Scientist: Our starting design is a 64-residue minibinder against ribosomal RNA large subunit methyltransferase H from Lachnospira eligens.

Target: MRITVVCVGKIKEKFYTQAVDEYSKRLSRYCKLDIVELPDEKTPDNASDVVNEQIKNKEGERILSAIKDDAYVCALAIEGKMLDSVELSEKIDRLGIDGTSNITFVIGGSLGLADAVLKRADYKLSFSKMTFPHQLMRVILLEQIYRAYRIMKNEPYHK

Starting binder: GILSAELRAVFAALAPDSEGRLPSPEVRAQFGSRDHLDVVGSVIRVMMEENPQFAREIEELLRQ

Predicted starting complex, target first:
């Protein structure tokens, strides 16, 4: 199983770098993990709806170009389905059983995901109704994928 | 330190306190399940084990 994380924005804080490295190391025995960092657009404070939509669309084009045609695409969106950790584990396992070899998770920038990206997605996933910093969302996603593999393999981690 | 003010606020709101008490009902209502709330606690625990500077900063934060 290849898991690709396509995300907008570069990590700039030491905590996020260290957390991503730690969970990537832990995941290496379960899957082939690729993390694709894409440039974000500068988002002006108090930008108009038109400018915000243009920014989302430009970031969305970069995301779509990074997604392989045959990937199962899971977009992280607040309006997505909130799966618990067992449900997420079962979903990833089922995709593998059904012949999916590449799951691509997509994390947008600070403005969220363009409609074109949501239309491409095969599934929309949410972890909370709260807005987290998008760099922290990357860490949260990796932890949840790691937890899913621990559950799948009956290995101690999930409390 | 390695924790920004934004991260400190998130961890203070979502991590169990020194007595193991959960976040307020209002904070918990933002999550679809107990498991999602546990994600932040699990990240904190893993990072405390792997990074002594982070462990010190978290201990100071939770002491407040």
């Amino acid at each position: 199983m290849r898991i690709t994380v396509v995300c907008v924005g570069k990590i700039k804080e030491k905590f996020y770098t260290q957390a991503v490295d730690e969970y990537s190391k832990r995941l290496s025995r379960y899957c082939k993990l690729d993390i694709v960092e894409l440039p974000d657009e500068k988002t002006p404070d108090n930008a108009s709806d038109v400018v915000n939509e243009q920014i989302k669309n430009k970031e969305g084009e970069r995301i779509l170009s990074a997604i392989k045609d045959d990937a199962y695409v899971c977009a992280l969106a607040i309006e997505g389905k909130m799966l618990d950790s067992v449900e997420l584990s079962e979903k990833i396992d089922r995709l593998g059983i059904d012949g999916t070899s590449n799951i691509t998770f997509v994390i947008g920038g600070s403005l969220g995901l363009a409609d074109a990206v949501l239309k491409r997605a095969d599934y929309k996933l949410s972890f909370s109704k709260m807005t987290f910093p998008h760099q922290l969302m990357r860490v949260i996603l990796l932890e949840q994928i790691y937890r899913a593999y621990r559950i799948m393999k009956n290995e101690p981690y999930h409390k | 330190g390695i924790l920004s003010a934004e991260l400190r606020a998130v961890f203070a709101a979502l991590a169990p306190d020194s007595e193991g008490r959960l976040p307020s009902p209002e904070v918990r209502a933002q999550f679809g399940s107990r498991d999602h709330l546990d994600v932040v606690g699990s990240v904190i625990r893993v990072m405390m084990e792997e990074n002594p500077q982070f462990a010190r900063e978290i201990e100071e934060l939770l002491r407040q």

How does it sit?

Colleague: Every structure and outcome here is predicted rather than measured. The binder's third helix lays Val39, Val43 and Val46 against a target surface that includes Tyr23, Val139 and Ile140. Binder Leu3, Leu7, Phe11, Met47 and Phe54 gather around target Phe15, while binder Phe31 rests on the target loop bearing Met130 and Phe132. Each trial mutates the best binder so far, the template, and is compared with it.

Scientist: Binder Glu50 pairs with target Arg26 but also lies against target Glu22. Could E50K cost the binder some grip?

Colleague: No, the predicted grip tightens greatly. Lys50 forms a salt bridge with target Glu22 and a backbone hydrogen bond to target Gln18. Turning repulsion into attraction probably explains the gain. This becomes the template.

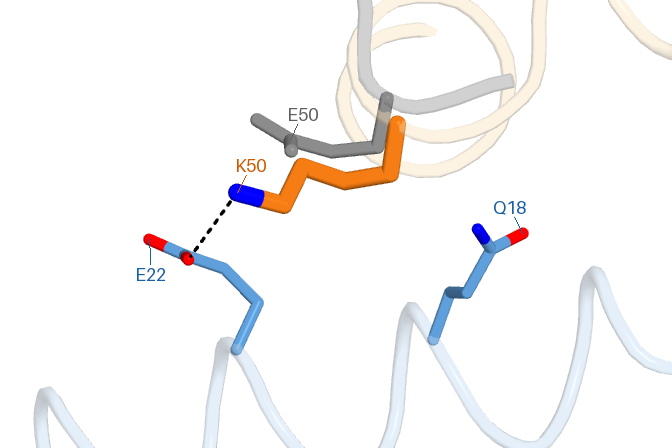
E50K beside target Gln18 and Glu22, with the old binder laid onto the new pose; the old side chain is gray, the new orange and the target's residues blue. The close-ups each come from a single predicted structure, whose polar contacts are dashed; the description keeps to bonds found in a majority of the models.

Scientist: Binder Leu3 touches target Phe15, and binder Met47 touches target Phe15 and Tyr16. Which direction does binding move with L3G+M47Q?

Colleague: Sharply downward, in the prediction. The variant finds no reliable placement, so its contacts cannot be read. Removing hydrophobic cover from those aromatic rings is a plausible cause, though neither mutation is isolated.

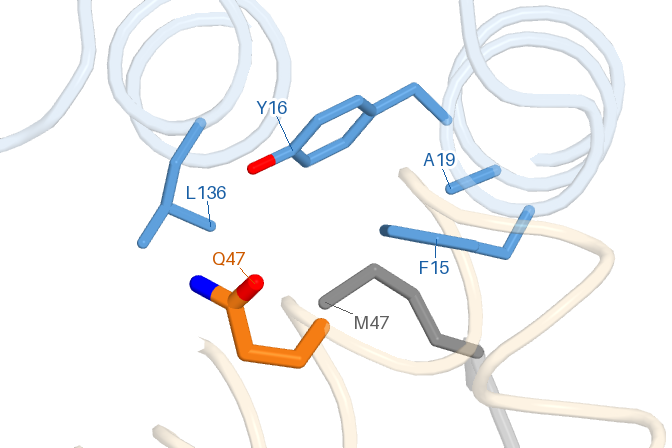
M47Q with target Phe15, Tyr16, Ala19 and Leu136, the variant laid onto the earlier pose.

Scientist: If we swap in L3H alone, replacing that leucine against target Phe15, does the binder hold on differently?

Colleague: Not really; the modelled hold is about the same. His3 has no stable contact, but binder Phe11 now reaches target Phe15, perhaps compensating. The template keeps Leu3.

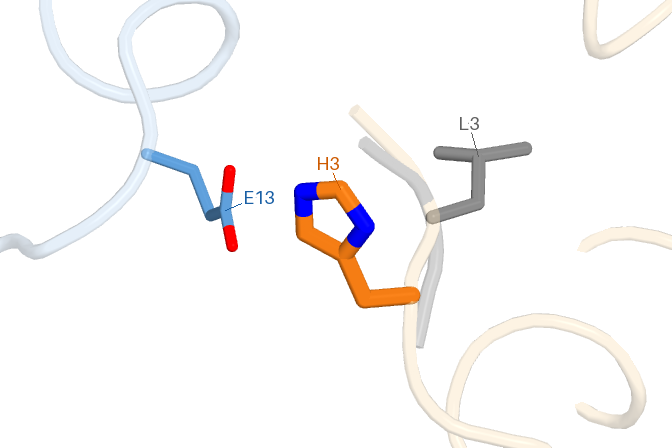
L3H near target Glu13, the old binder laid onto the new pose.

Scientist: Binder Leu7 touches target Phe15, Tyr16 and Pro133, while binder His36 hydrogen-bonds to the backbone of target Leu83 and Phe127. Predict the effect of L7D+H36Q on complex formation.

Colleague: It is predicted to be favoured. Asp7 hydrogen-bonds to target Tyr16, and Gln36 keeps the bond to Leu83. Target Arg147 also gains a salt bridge with binder Asp35 and a backbone hydrogen bond with binder Asp38. These polar contacts may account for the gain, but the mutations' shares are unknown. Both enter the template.

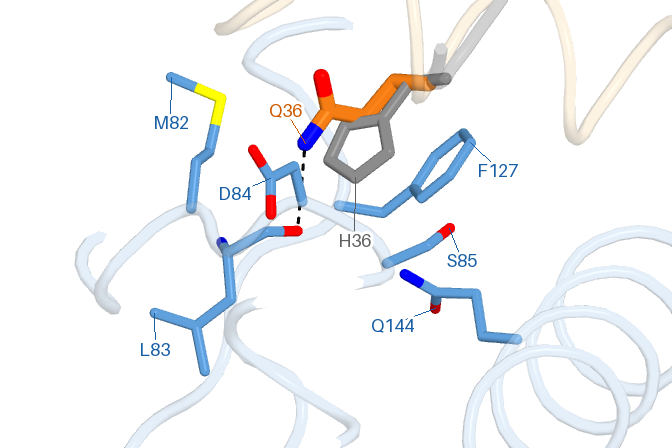
H36Q among target Met82, Leu83, Asp84, Ser85, Phe127 and Gln144.

Scientist: Binder Gln30 lies against target Lys129 and Met130, bonding backbone to backbone with the lysine. Could Q30K loosen the grip?

Colleague: No, the expected grip stays much as before. Lys30 keeps those contacts, probably because a backbone bond depends little on the side chain. The template stands.

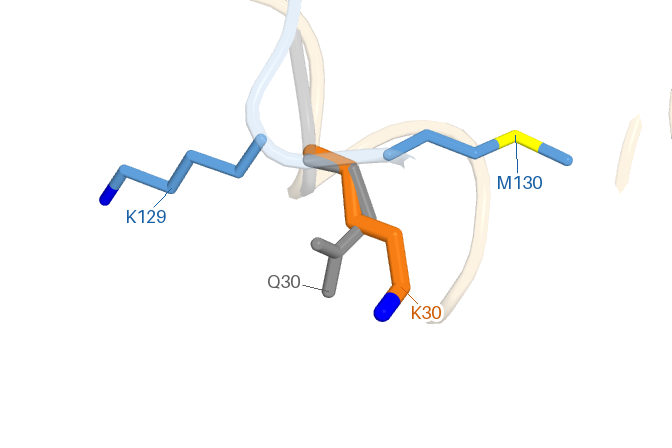
Q30K beside target Lys129 and Met130.

Scientist: Binder Glu49 has a salt bridge with target Lys159. Which way does binding move if it changes along with Gln30, in Q30K+E49R?

Colleague: Nowhere much; computed binding stays flat. Lys30 behaves as before, while Arg49 loses the bridge and approaches the like charge of target Arg26. That bridge seems to contribute little.

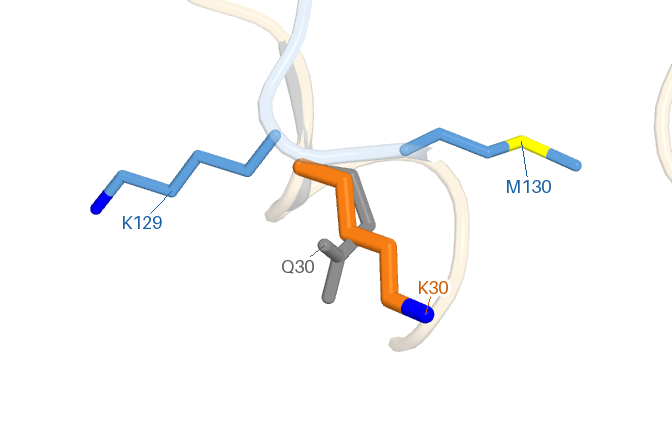
Q30K in the double variant, with target Lys129 and Met130.

Scientist: Binder Gln53 has no lasting contact with the target. Does Q53E change the hold?

Colleague: Not appreciably, by prediction. Glu53 finds no partner either, so its charge presumably has little to act on.

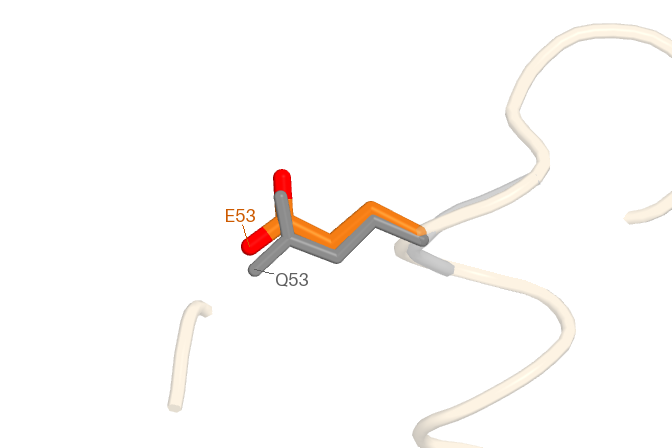
Q53E, with no target residue close enough to draw.

Scientist: In the binder's first helix, Glu6 touches target Pro133, Phe11 touches target Leu136, and Leu14 touches target Met130 and Phe132. What do you predict for E6A+F11L+L14R?

Colleague: Complex formation is predicted to be strongly disfavoured. Ala6 and Leu11 only graze their partners, Arg14 makes no stable contact, and binder Asp35 loses its bridge to target Arg147. Smaller side chains and a charge facing a hydrophobic patch could all contribute. None is kept.

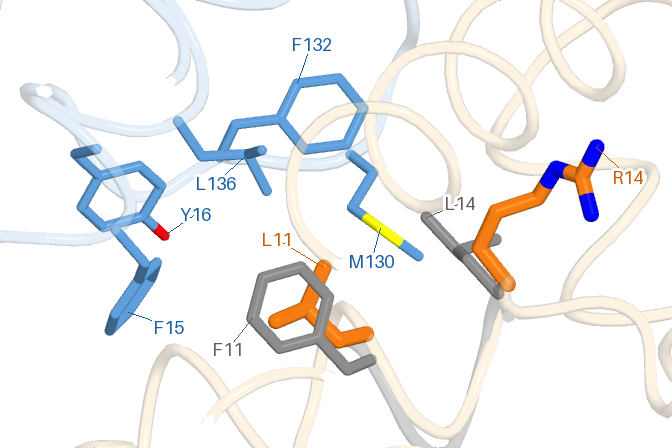
F11L and L14R with target Phe15, Tyr16, Met130, Phe132 and Leu136.

Scientist: Binder Glu19 has no regular partner, and binder Gln30 still lies against target Lys129 and Met130. Could E19R+Q30K cost some grip?

Colleague: No, the modelled grip is essentially unchanged. Arg19 stays unengaged and Lys30 preserves the backbone bond, so the target probably meets much the same surface.

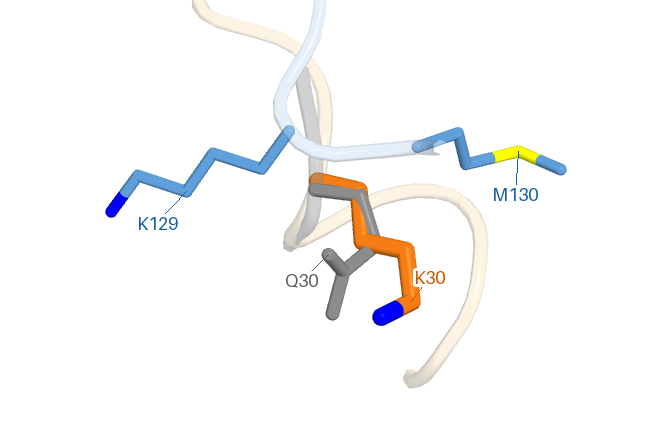
Q30K from E19R+Q30K, beside target Lys129 and Met130.

Scientist: Binder Phe31 nestles against target Phe127, Ser128, Met130 and Phe132, and binder Asp38 has that backbone bond with target Arg147. Where does F31W+D38H take binding?

Colleague: Downward, as computed. Trp31 makes backbone bonds with target Ser128 and Lys129, but binder Gln30 loses its own, and binder Val10 and Leu14 leave target Met130. His38 only brushes Arg147. The larger ring may disturb its neighbours, or the lost acid may matter. The template stays.

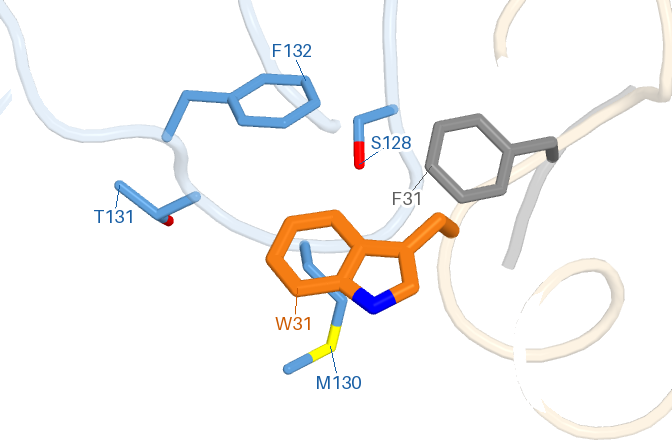
F31W with target Ser128, Met130, Thr131 and Phe132, the old binder laid onto the new pose.

Scientist: If we swap in just E49R, replacing the partner of target Lys159, is the hold any different?

Colleague: Not really; it is predicted to be similar. Arg49 again sits near target Arg26 without the bridge, supporting the idea that this pairing is dispensable.

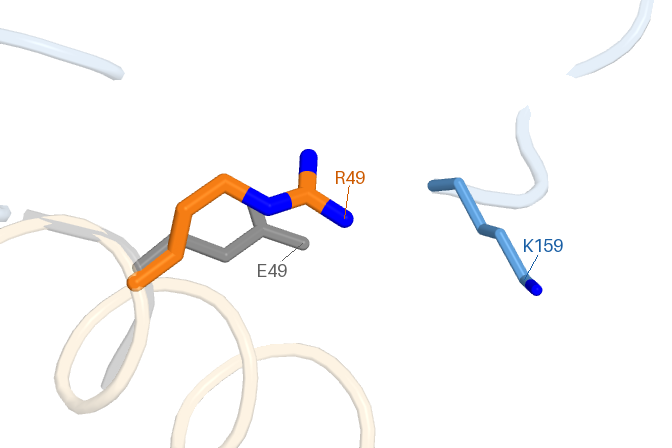
E49R with target Lys159.

Scientist: Binder Asp17 has no persistent contact, whereas Gln30 meets target Lys129 and Met130, and Glu49 meets target Lys159. Predict complex formation with D17L+Q30K+E49R.

Colleague: It is predicted to be favoured. Lys30 keeps the usual contacts, and neither Leu17 nor Arg49 settles against the target. Since Q30K+E49R makes little difference on the same template, D17L appears responsible, at least in their company. The contacts don't explain why; an effect on the binder's own fold is only a guess. All three join the template.

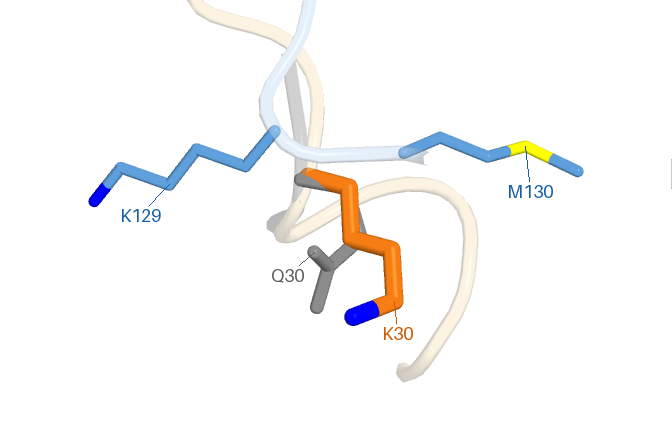
Q30K from D17L+Q30K+E49R, beside target Lys129 and Met130.

Scientist: Binder Phe11 now touches target Tyr16 and Leu136, Lys30 lies along target Lys129 and Met130, and Lys50 pairs with target Glu22. Could F11L+K30L+K50R weaken the grip?

Colleague: No, the expected grip stays about level. Leu11 only skims Leu136, but Leu30 retains the backbone bond and Arg50 the salt bridge. Either positive side chain seems to suit Glu22. The template is unchanged.

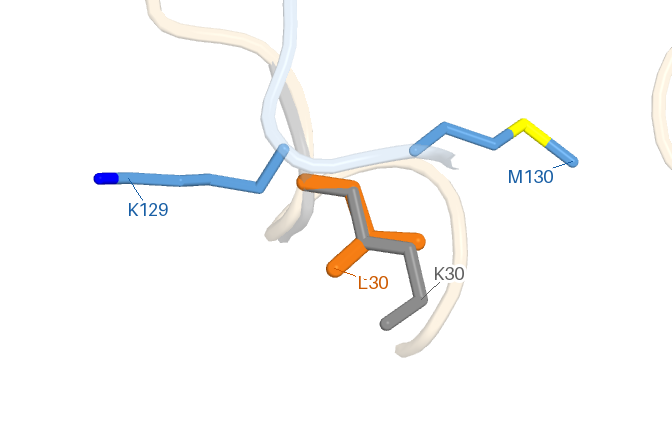
K30L from F11L+K30L+K50R, beside target Lys129 and Met130.

Scientist: Which direction does binding move with only F11L+K30L, starting from those same contacts?

Colleague: It stays flat in the prediction. Leu11 again makes marginal contact and Leu30 keeps the bond. With either lysine or arginine at binder position 50 the result is similar, suggesting that charge is what counts there.

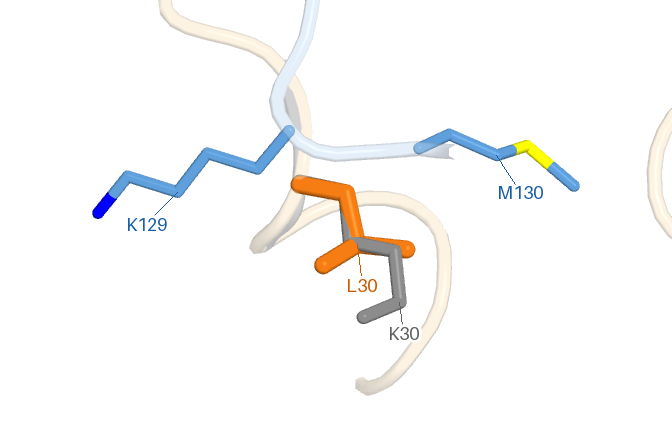
K30L from F11L+K30L, beside target Lys129 and Met130.

Scientist: And if we also replace the unengaged binder Gln53, giving F11L+K30L+Q53E, does the hold differ?

Colleague: Not noticeably, as modelled. The leucines behave as before, and Glu53 still has no partner, which is probably why it adds nothing.

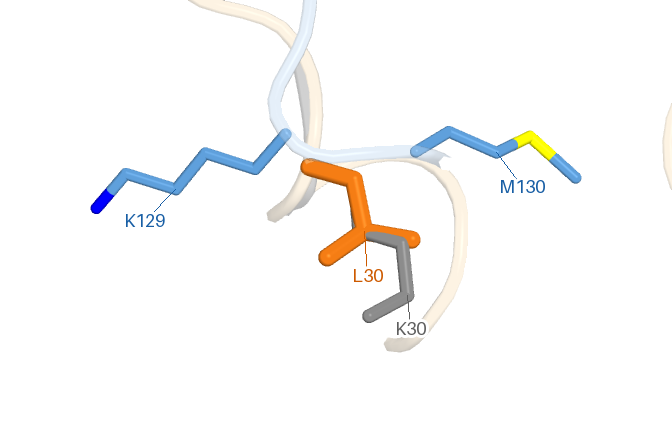
K30L from F11L+K30L+Q53E, beside target Lys129 and Met130.

Scientist: Binder Phe11 touches target Tyr16 and Leu136, Ser42 hydrogen-bonds to target Arg147, and Asn51 touches target Phe15 while bonding to target Gln18. Predict the outcome of F11G+S42D+N51I.

Colleague: Complex formation is predicted to be disfavoured. Gly11 loses contact, Asp42 bridges to Arg147 but sits near the negative target Glu143, and Ile51 touches its partners without the hydrogen bond. Lost packing, a helix loosened by glycine, repulsion or the missing bond could each be responsible. None is carried forward.

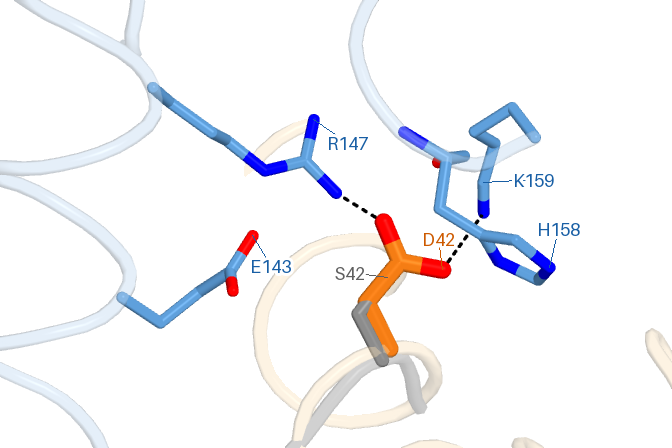
S42D with target Glu143, Arg147, His158 and Lys159.

Scientist: Binder Ile2 rests on target Phe15, and Phe11 on target Tyr16 and Leu136. Could I2V+F11L cost any grip?

Colleague: No, the computed grip is about the same. Val2 still reaches Phe15, while Leu11 scarcely meets Leu136. Leucine's repeated tolerance here suggests that the loss with E6A+F11L+L14R involves the other mutations, although the templates differ.

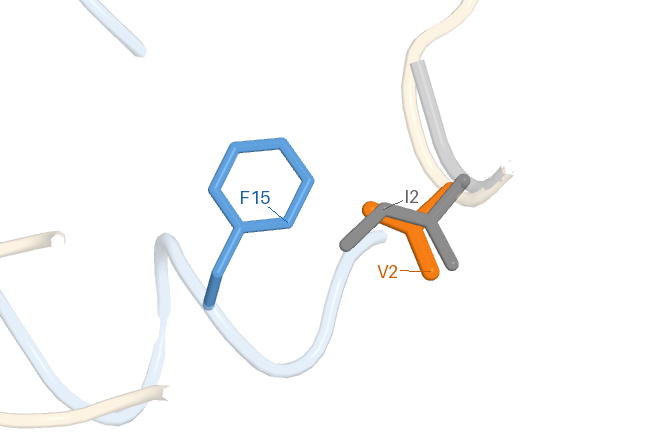
I2V beside target Phe15.

Scientist: Which design is best overall?

Colleague: The one carrying L7D+D17L+Q30K+H36Q+E49R+E50K. It is predicted to bind far better than the start, with a confidently modelled interface.

Final binder: GILSAEDRAVFAALAPLSEGRLPSPEVRAKFGSRDQLDVVGSVIRVMMRKNPQFAREIEELLRQ

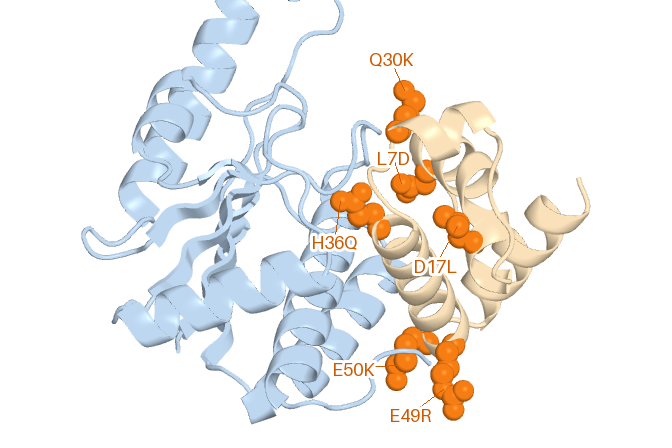
The whole final complex, with the target pale blue, the binder pale orange and side chains that differ from the start as orange spheres.

Scientist: So what does this target want from a binder?

Colleague: Most clearly, the predictions favour a positive side chain at binder position 50, facing target Glu22. They favour a design with hydrophobic cover: binder Val39, Val43 and Val46 along the target's helices, Met47 against target Phe15 and Tyr16, and Leu14 and Phe31 against target Met130 and Phe132. Binder Asp7 and Gln36 are favoured as a pair, bonding to target Tyr16 and Leu83, while binder Asp35, Asp38 and Ser42 engage target Arg147. Binder Leu17 appears to help without a steady contact, and positions 30, 49 and 53 tolerate the replacements tried.

The warnings all come from combined mutations, so individual blame is uncertain. Still, the predictions argue against stripping cover from target Phe15, charging binder position 14 while trimming its neighbours, enlarging Phe31 while replacing Asp38, and combining glycine at 11 with an acid at 42 and the loss of Asn51's hydrogen bond.